Side chains at the interface of a DUF6891 minibinder

The starting design was an 84-residue helical minibinder that sat with its third helix and the preceding loop against the target, a DUF6891 domain-containing protein from Leucobacter.

Target sequence: MTEQAAAPVSTLAPAFAALGEIGVLAREAFPCCGSCGDAEIGAARDDSRVWRGYLFFDTQDAGNIAWDGDTHVSYGAFLDAYVTGDEWESLPEAAQESRYAEIVTALLLDEVFPVLERHGVTVTWNRDLATRVLLSGVALLEP

Starting design: QYGISFEEIVELIREANIKRLAQFAREVLDYAGLNSSFFERRLKRAEERDDREAVIEILVEILKKGNFSEEQKEKLYRLAEALQ

A model of the two together, with the target as the first chain:
């Protein structure tokens, strides 16, 4: 298998690498669809660190970078980094939903967004877990 | 063909078993432009509990919140027909 030093696909690549250093698994153009990505992103974890959360955009969203300079990301948290299975199963469903929302919201606002902003990425999010985060000020590195 | 409504789509698939309902919900989610992780977690939980009504409620929420072209609605309508 041939390996080469990868050139960044977009100006998001340094930001996504920095997210990896804090345990956030970030992928560009990751797989062909959103629901496939959710199934696959957990399997992409390795043992190098404790993975706490993830974000990705699919190949369709990658196309928007070329035309509009933005993309939308899907995201979530890896619960096993935050709660034990026993602790989680002790919660009623509504409390599980609240706990997950608290974890994801804190991860995004306190850690993910500051990293993205330090790398020149503008973030827009309405704080609704049902909606994606818009990343703006992004460009493809291979014109 | 014109005026395919989300209610028509839901009524086509409503009687399907939970496996087919969840399959359809995931297909809808792929077009919706929403945070897939949020809905996928809820779909998995509904499936684990064999809760067909929860899957239907999630599907309705995706349809209401998402953005769909008329071409996408037609494709989803045909998929619902095939899965019912």
């Amino acid at each position: 298998m041939t390996e080469q030093a990868a050139a960044p696909v977009s100006t998001l690549a340094p930001a996504f690498a920095a997210l990896g250093e804090i345990g956030v698994l970030a992928r560009e153009a990751f797989p062909c669809c959103g629901s496939c990505g959710d199934a696959e992103i957990g399997a992409a974890r390795d043992d190098s660190r404790v993975w706490r959360g993830y974000l990705f955009f699919d190949t369709q969203d990658a196309g928007n970078i070329a035309w509009d300079g933005d993309t939308h990301v899907s995201y979530g948290a890896f619960l096993d980094a935050y709660v034990t299975g026993d602790e989680w199963e002790s919660l009623p469903e509504a409390a599980q939903e609240s706990r997950y929302a608290e974890i994801v919201t804190a991860l995004l606002l306190d850690e993910v967004f500051p990293v993205l902003e330090r790398h020149g990425v503008t973030v827009t999010w309405n704080r609704d877990l049902a909606t994606r985060v818009l990343l703006s000020g992004v460009a493809l590195l291979e014109p | 063909q014109y005026g395919i409504s989300f209610e028509e789509i839901v009524e086509l698939i409503r009687e399907a078993n939970i496996k087919r309902l969840a399959q359809f919900a995931r297909e809808v989610l792929d077009y919706a432009g929403l945070n897939s992780s949020f809905f996928e977690r809820r779909l998995k939980r509904a499936e684990e509990r064999d809760d067909r009504e929860a899957v239907i409620e999630i599907l309705v929420e995706i349809l209401k919140k998402g953005n769909f072209s008329e071409e996408q609605k037609e494709k989803l309508y045909r998929l619902a027909e095939a899965l019912q």

The binder's Asn35 lay among the target's Tyr75 and Leu129 to Arg132, while its Ser36 and Ser37 hydrogen-bonded to the target's Asp38. Farther along, binder arginines met a helical surface around the target's Glu93 and Tyr100. Every structure, and every gain, loss or tie described here, was computed rather than measured. Each step made substitutions in the parent sequence, the best binder up to that point.

The first step was N35K/R49K. Binder Asn35 had hydrogen-bonded to the backbone of target Tyr75, Leu129 and Ala130, while Arg49 only grazed target Glu93. There was reason to expect much weaker binding. No reliable complex emerged, perhaps because lysine could not reproduce the bonds of a short amide.

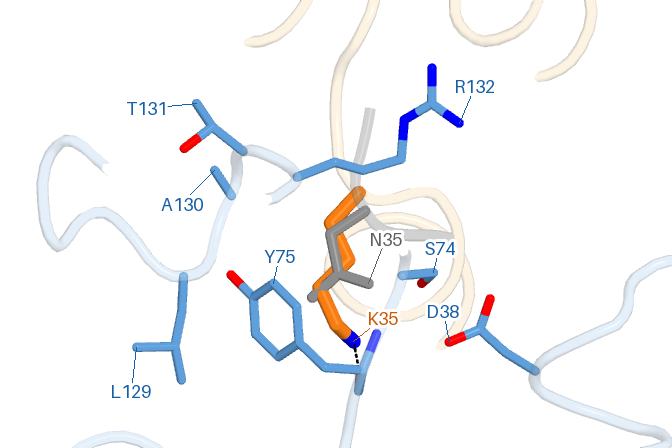
N35K near target Tyr75 and Leu129 to Arg132, with the old side chain gray, the new one orange and target residues blue. Here and below, any dashes link polar atoms that lie close in one sampled model; the description keeps to bonds found in a majority of the models.

In D30V/L34Q/F39Y, binder Asp30 had hydrogen-bonded to target Ser35, Leu34 had made little contact, and Phe39 had rested on target Ala130. This form was predicted to perform far worse than the parent. Tyrosine kept the Ala130 contact, but valine could not replace the aspartate's bonds, and binder Ser36 let go of target Asp38. Those polar losses may have been responsible.

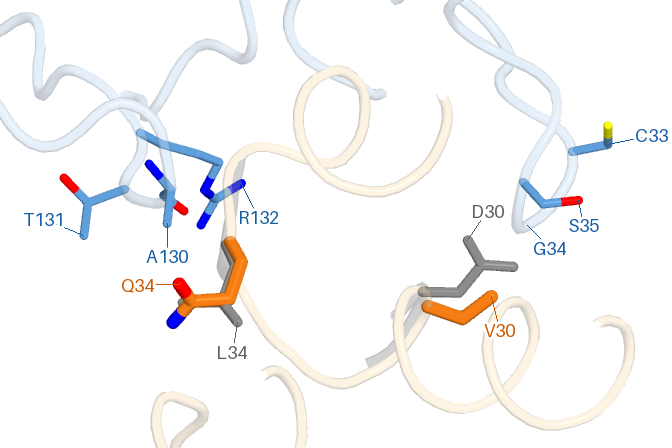
D30V/L34Q near target Ser35 and Ala130.

G33D/N35T changed binder Gly33, whose backbone bonded to target Arg132, along with Asn35. Following these substitutions, modelled binding was severely impaired, with no dependable placement of the binder. Either losing glycine's flexibility or shortening residue 35 could have upset the loop.

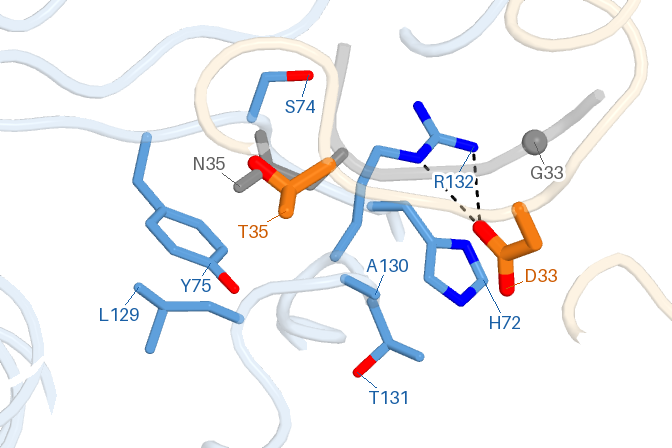
G33D/N35T near target Tyr75 and Arg132.

D30V/G33I/S37N revisited binder Asp30 and Gly33 and replaced Ser37, which bonded to target Asp38, Tyr54 and Tyr75. With it, predicted binding weakened sharply. Asn37 reached target Tyr100 but lost the Tyr75 bond, and Val30 made no bond to target Ser35. Ile33 met target His72, suggesting that the loop had shifted.

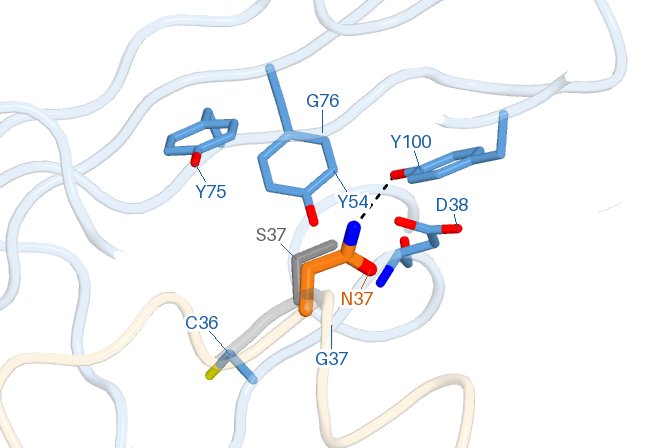
S37N near target Asp38, Tyr54 and Tyr100.

Next came D30S/L34M/R41N, where binder Arg41 had lain against target Leu79 and Tyr100. There was reason to expect a far weaker complex. Asn41 bonded to Tyr100 but left Leu79, Ser30 lost hold of the target, and Met34 settled on target Ala130. The shorter residues probably covered too little surface.

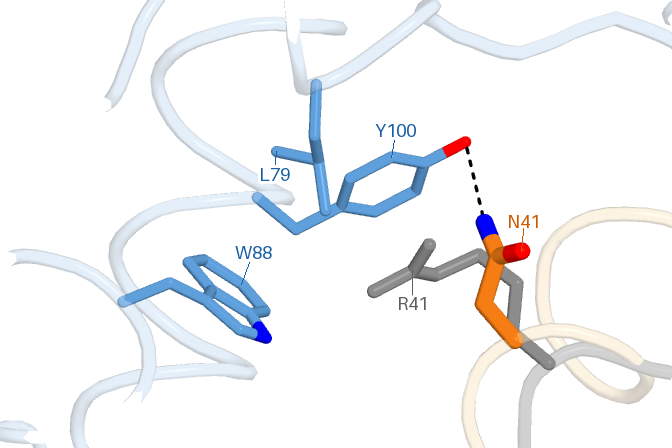
R41N near target Leu79, Trp88 and Tyr100.

S37H/E61K replaced binder Ser37, beside target Asp38 and Tyr54, and Glu61, which had no lasting contact. In the model, this form performed much worse than the parent. Histidine still bonded to both target residues, but neighboring binder Ser36 lost its contacts with target Gly34, as though the ring crowded the site.

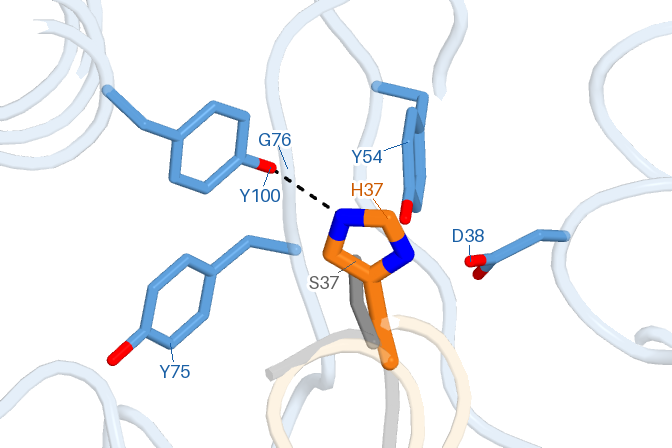
S37H near target Asp38 and Tyr54.

L34A/N35L/K65Q altered the loop again and removed binder Lys65's salt bridge to target Asp128. Following this step, computed binding was badly impaired, and no convincing complex formed. Leucine is about the size of asparagine but has no polar group, which plausibly mattered beside the target's backbone.

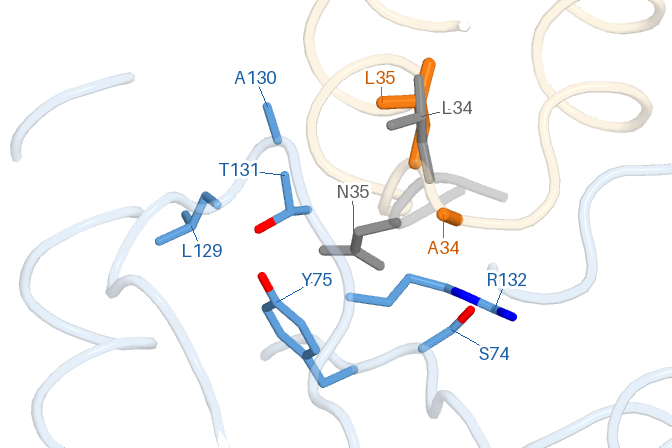
L34A/N35L near target Tyr75, Leu129 and Ala130.

S37G/F38W changed binder Ser37 and Phe38, the latter packed against target Leu129 and Ala130. With this pair, predicted binding improved. Gly37 kept the backbone bond to target Asp38, while Trp38 extended its packing to target Tyr100. A closer fit or the larger ring may have outweighed the lost serine bonds, including binder Ser36's to target Ser74. This became the parent sequence.

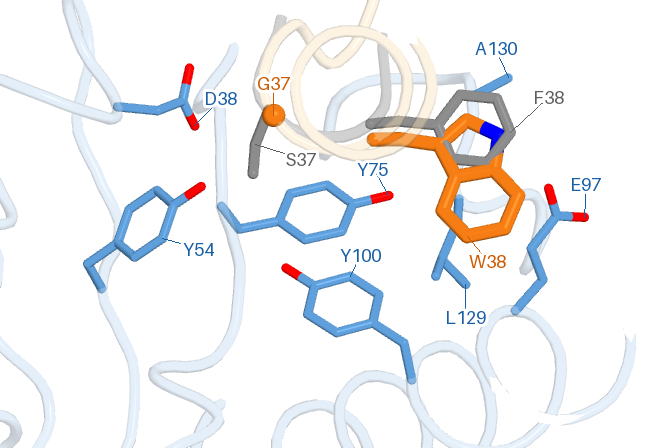
S37G/F38W near target Asp38, Tyr100 and Leu129.

In W38Y/E40N/R41F, binder Trp38 had those contacts, Glu40 brushed target Ser35, and Arg41 touched target Ala77 and Tyr100. There was reason to expect stronger binding. Tyr38 gave up Tyr100, but Phe41 packed among target Leu79, Trp88, Glu97 and Tyr100. Asn40 bonded to target Asp38, and binder Ser36 regained target Ser74. Filling a largely hydrophobic patch and removing an acid near Asp38 could both have helped. All three substitutions were carried forward.

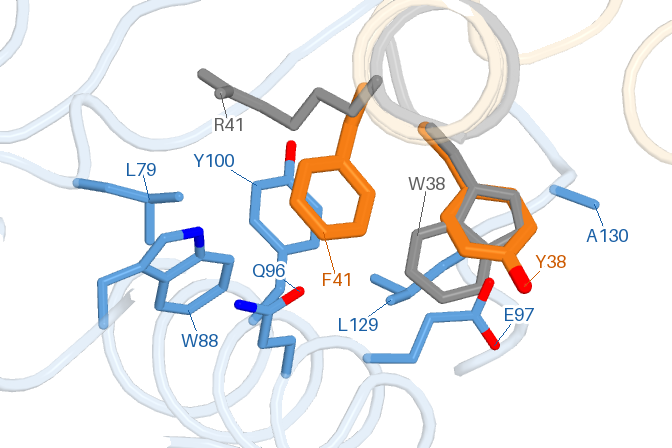
W38Y/R41F near target Leu79, Trp88, Tyr100 and Leu129.

R20D/A54S involved binder residues with no persistent target contact. This form was predicted to perform on a par with the parent, which was retained. Both new residues also stayed clear, presumably explaining why even a charge reversal mattered little.

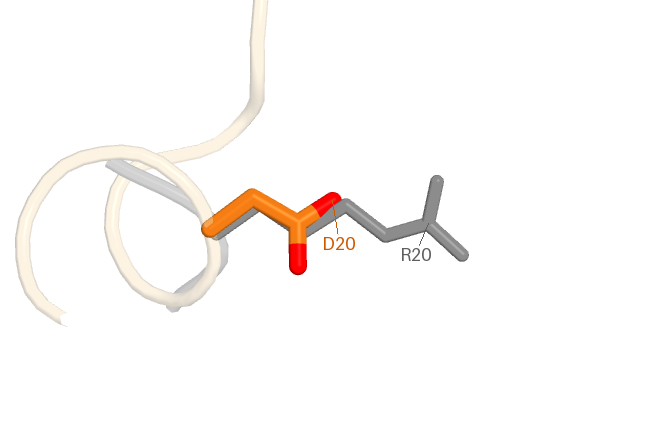
R20D, with no target residue close enough to draw.

S36N/F39N/R45I replaced binder Ser36, bonded to target Asp38 and Ser74, Phe39, on target Ala130, and Arg45, bonded to target Gln96. Following these changes, modelled binding was greatly impaired. Asn36 lost the serine's bonds, Asn39 traded packing for a bond to the Ala130 backbone, and Ile45 leaned on target Glu93. Asparagine may have been too large for the serine's place.

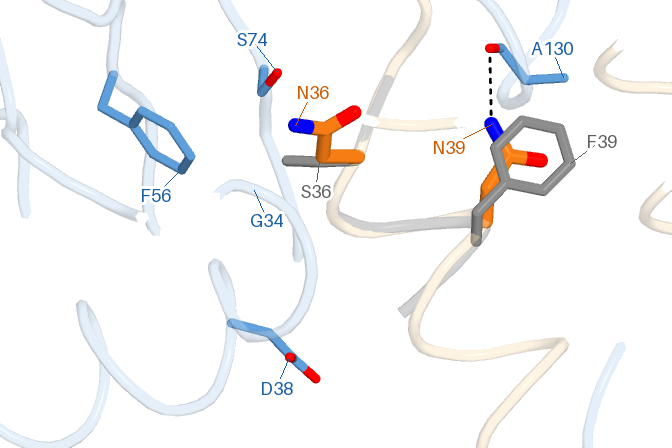
S36N/F39N near target Asp38, Ser74 and Ala130.

In D30L/L34Y/G37M, binder Asp30 had bonded to target Ser35, Leu34 was peripheral, and Gly37 bonded to target Asp38. With these larger residues, predicted binding weakened greatly. Leu30 lost the Ser35 bond, and although Met37 packed on target Tyr54 and Phe56, binder Ser36 lost its hydrogen bonds. Bulk at 37 again seemed to displace its neighbor.

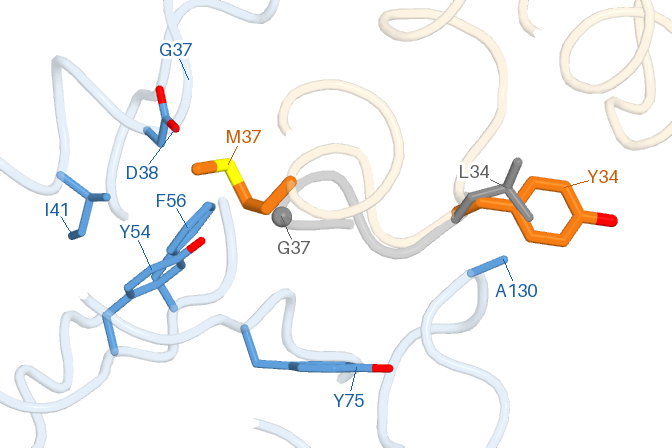
L34Y/G37M near target Asp38, Tyr54, Phe56 and Ala130.

Y38K/F41L/R49K exchanged the binder rings lying on target Leu129 and Trp88, plus Arg49, now salt-bridged to target Glu93. There was reason to expect much weaker binding. Lys38 kept its predecessor's partners, but Leu41 fell short of target Trp88 and Glu97, and Lys49 disengaged. The slimmer side chains probably filled the surface less well.

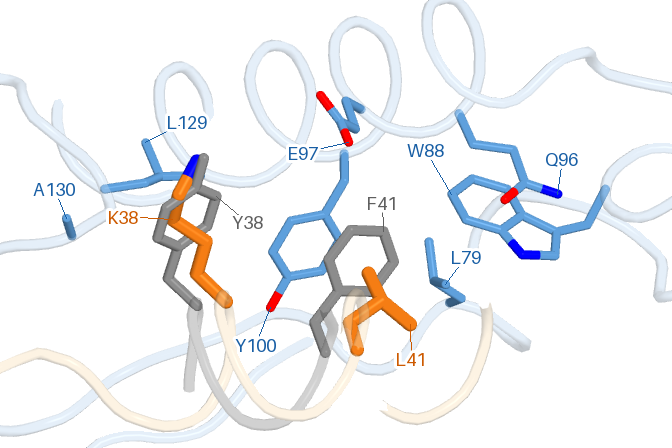
Y38K/F41L near target Trp88, Tyr100 and Leu129.

N40Q/F41A/K65A changed binder Asn40, bonded to target Asp38, Phe41, in its hydrophobic patch, and Lys65, by now hardly touching. This form was computed to perform far worse than the parent. Gln40 switched to the backbone of target Ser35, and Ala41 made no sustained contact. The vacated patch was a likely cost.

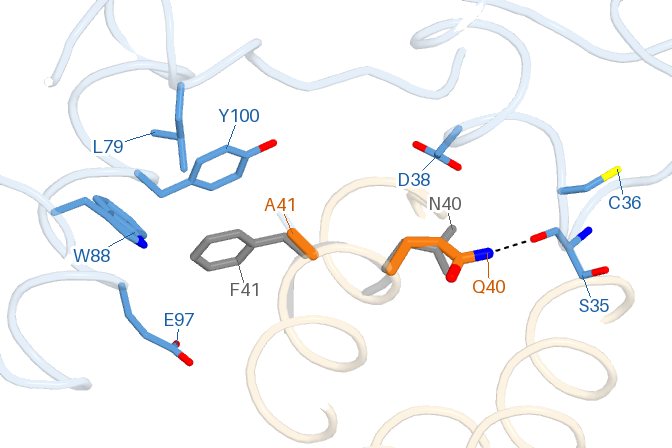
N40Q/F41A near target Asp38, Leu79, Trp88 and Tyr100.

E48R/E71A replaced binder glutamates that had no regular target partner. Following this step, modelled binding was essentially unchanged, and the parent stayed. Arg48 formed a salt bridge with target Glu89, and binder Arg45 with target Glu93 and Glu97. Such pairs may add little when water competes for them.

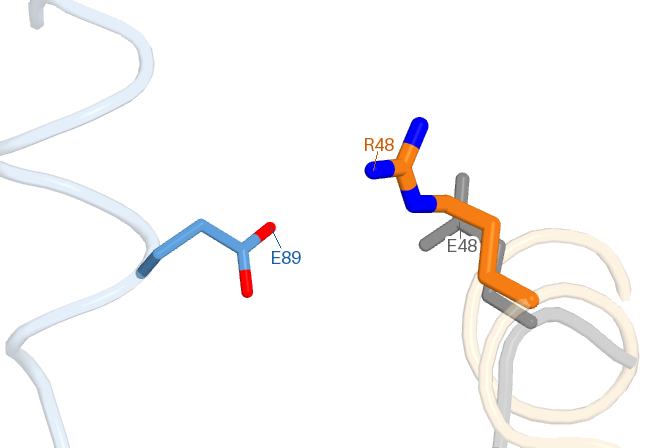
E48R near target Glu89.

In E27A/L34Q/R49F, binder Glu27 and Leu34 had little or no contact, while Arg49 paired with target Glu93. With these substitutions, predicted binding weakened. Phe49 packed on target Pro92, Glu93 and Gln96, but that apparently did not repay the lost salt bridge and binder Ser36's lost bond to target Asp38.

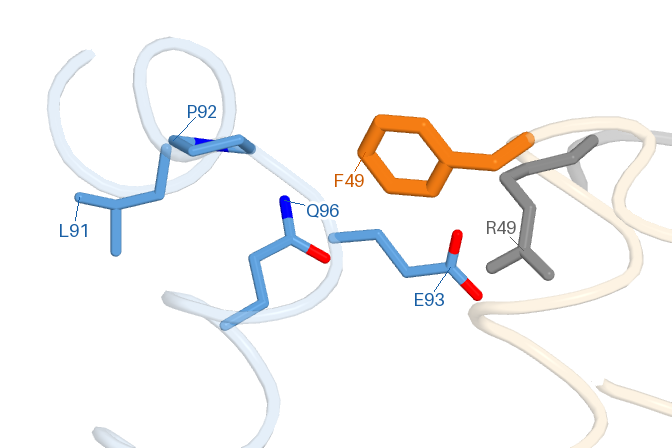
R49F near target Pro92, Glu93 and Gln96.

F41K/R49Q/K65Q removed the binder's ring beside target Trp88, its Arg49 bridge to target Glu93 and the marginal Lys65. There was reason to expect weaker binding. Lys41 reached target Leu79 and Tyr100 but not Trp88, Gln49 drifted free, and binder Ser36 lost its bonds. A flexible chain seemed only a partial replacement for the ring.

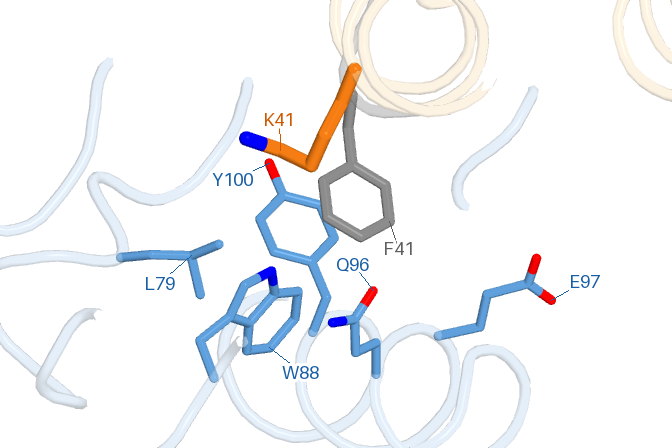
F41K near target Leu79, Trp88 and Tyr100.

Y38F/F39Y/R45K swapped the binder rings on target Leu129 and Ala130 and replaced Arg45, bonded to target Gln96. This form was predicted to perform about as well as the parent, which was kept. Both rings held their packing, while Lys45 only skimmed the target, suggesting that the hydroxyls and the Gln96 bond mattered little.

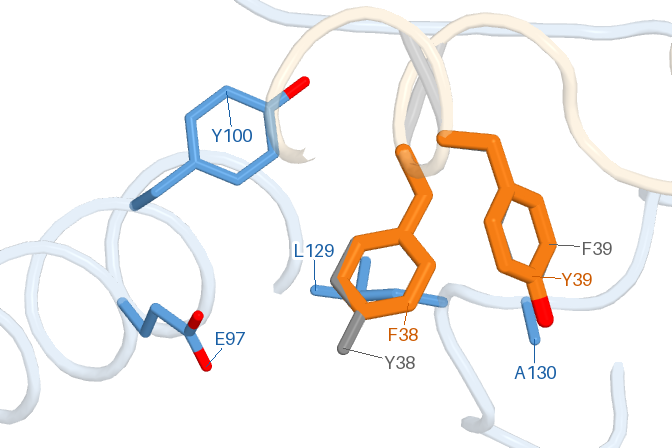
Y38F/F39Y near target Leu129 and Ala130.

E27L/D30E/N35H changed the binder's noncontacting Glu27, Asp30, bonded to target Ser35, and Asn35, bonded to the target backbone. Following this step, computed binding was strongly impaired. His35 preserved those backbone bonds but left target Arg132, Glu30 lost the Ser35 bond, and binder Ser36 and Asn40 lost bonds too. Slightly larger residues may have disturbed the whole polar network.

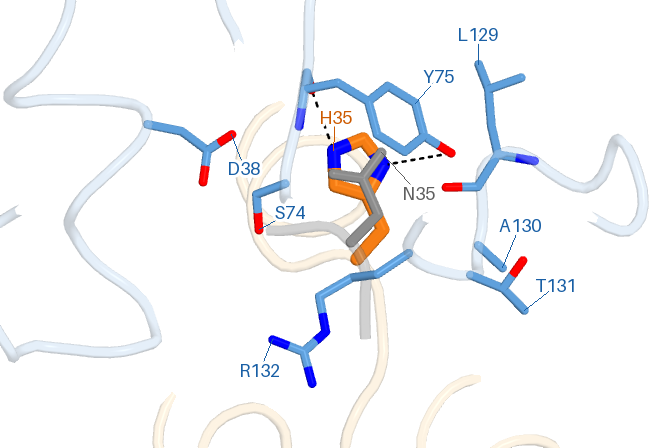
N35H near target Tyr75 and Leu129 to Arg132.

The best design overall came from step nine and differed from the start by S37G/F38Y/E40N/R41F. It was predicted to bind better than the starting design, with a confidently modelled interface.

Final design: QYGISFEEIVELIREANIKRLAQFAREVLDYAGLNSGYFNFRLKRAEERDDREAVIEILVEILKKGNFSEEQKEKLYRLAEALQ

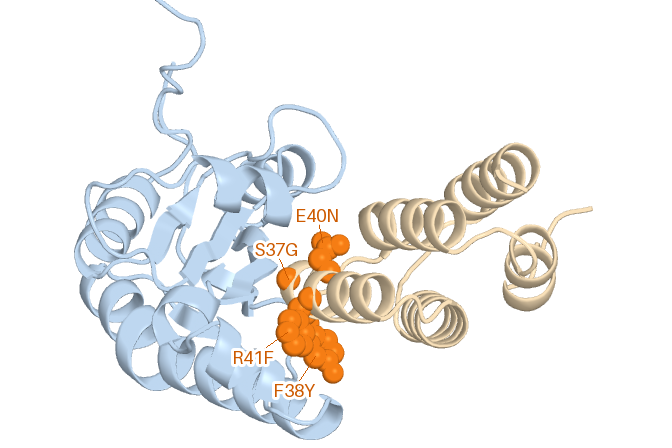
The final complex, with the target pale blue, the binder pale orange and side chains that differ from the start as orange spheres.

Because substitutions always came in groups, the lessons for single positions remained inferences. The predictions favored a compact polar core on the binder: Asp30 for target Ser35, Gly33 for target Arg132, Asn35 for the backbone of target Tyr75, Leu129 and Ala130, and Ser36, Gly37 and Asn40 around target Asp38. Beside it they favored aromatic rings, with phenylalanine or tyrosine at binder positions 38 and 39 over target Leu129 and Ala130, and Phe41 against target Leu79, Trp88 and Tyr100. Binder Arg42 and Arg49 suited the target's acidic Glu97 and Glu93, although extra salt bridges brought no predicted gain. The changes to avoid, by these predictions, were replacing binder Asp30 or Asn35, adding bulk at 33, 36 or 37, and giving up the ring at 41.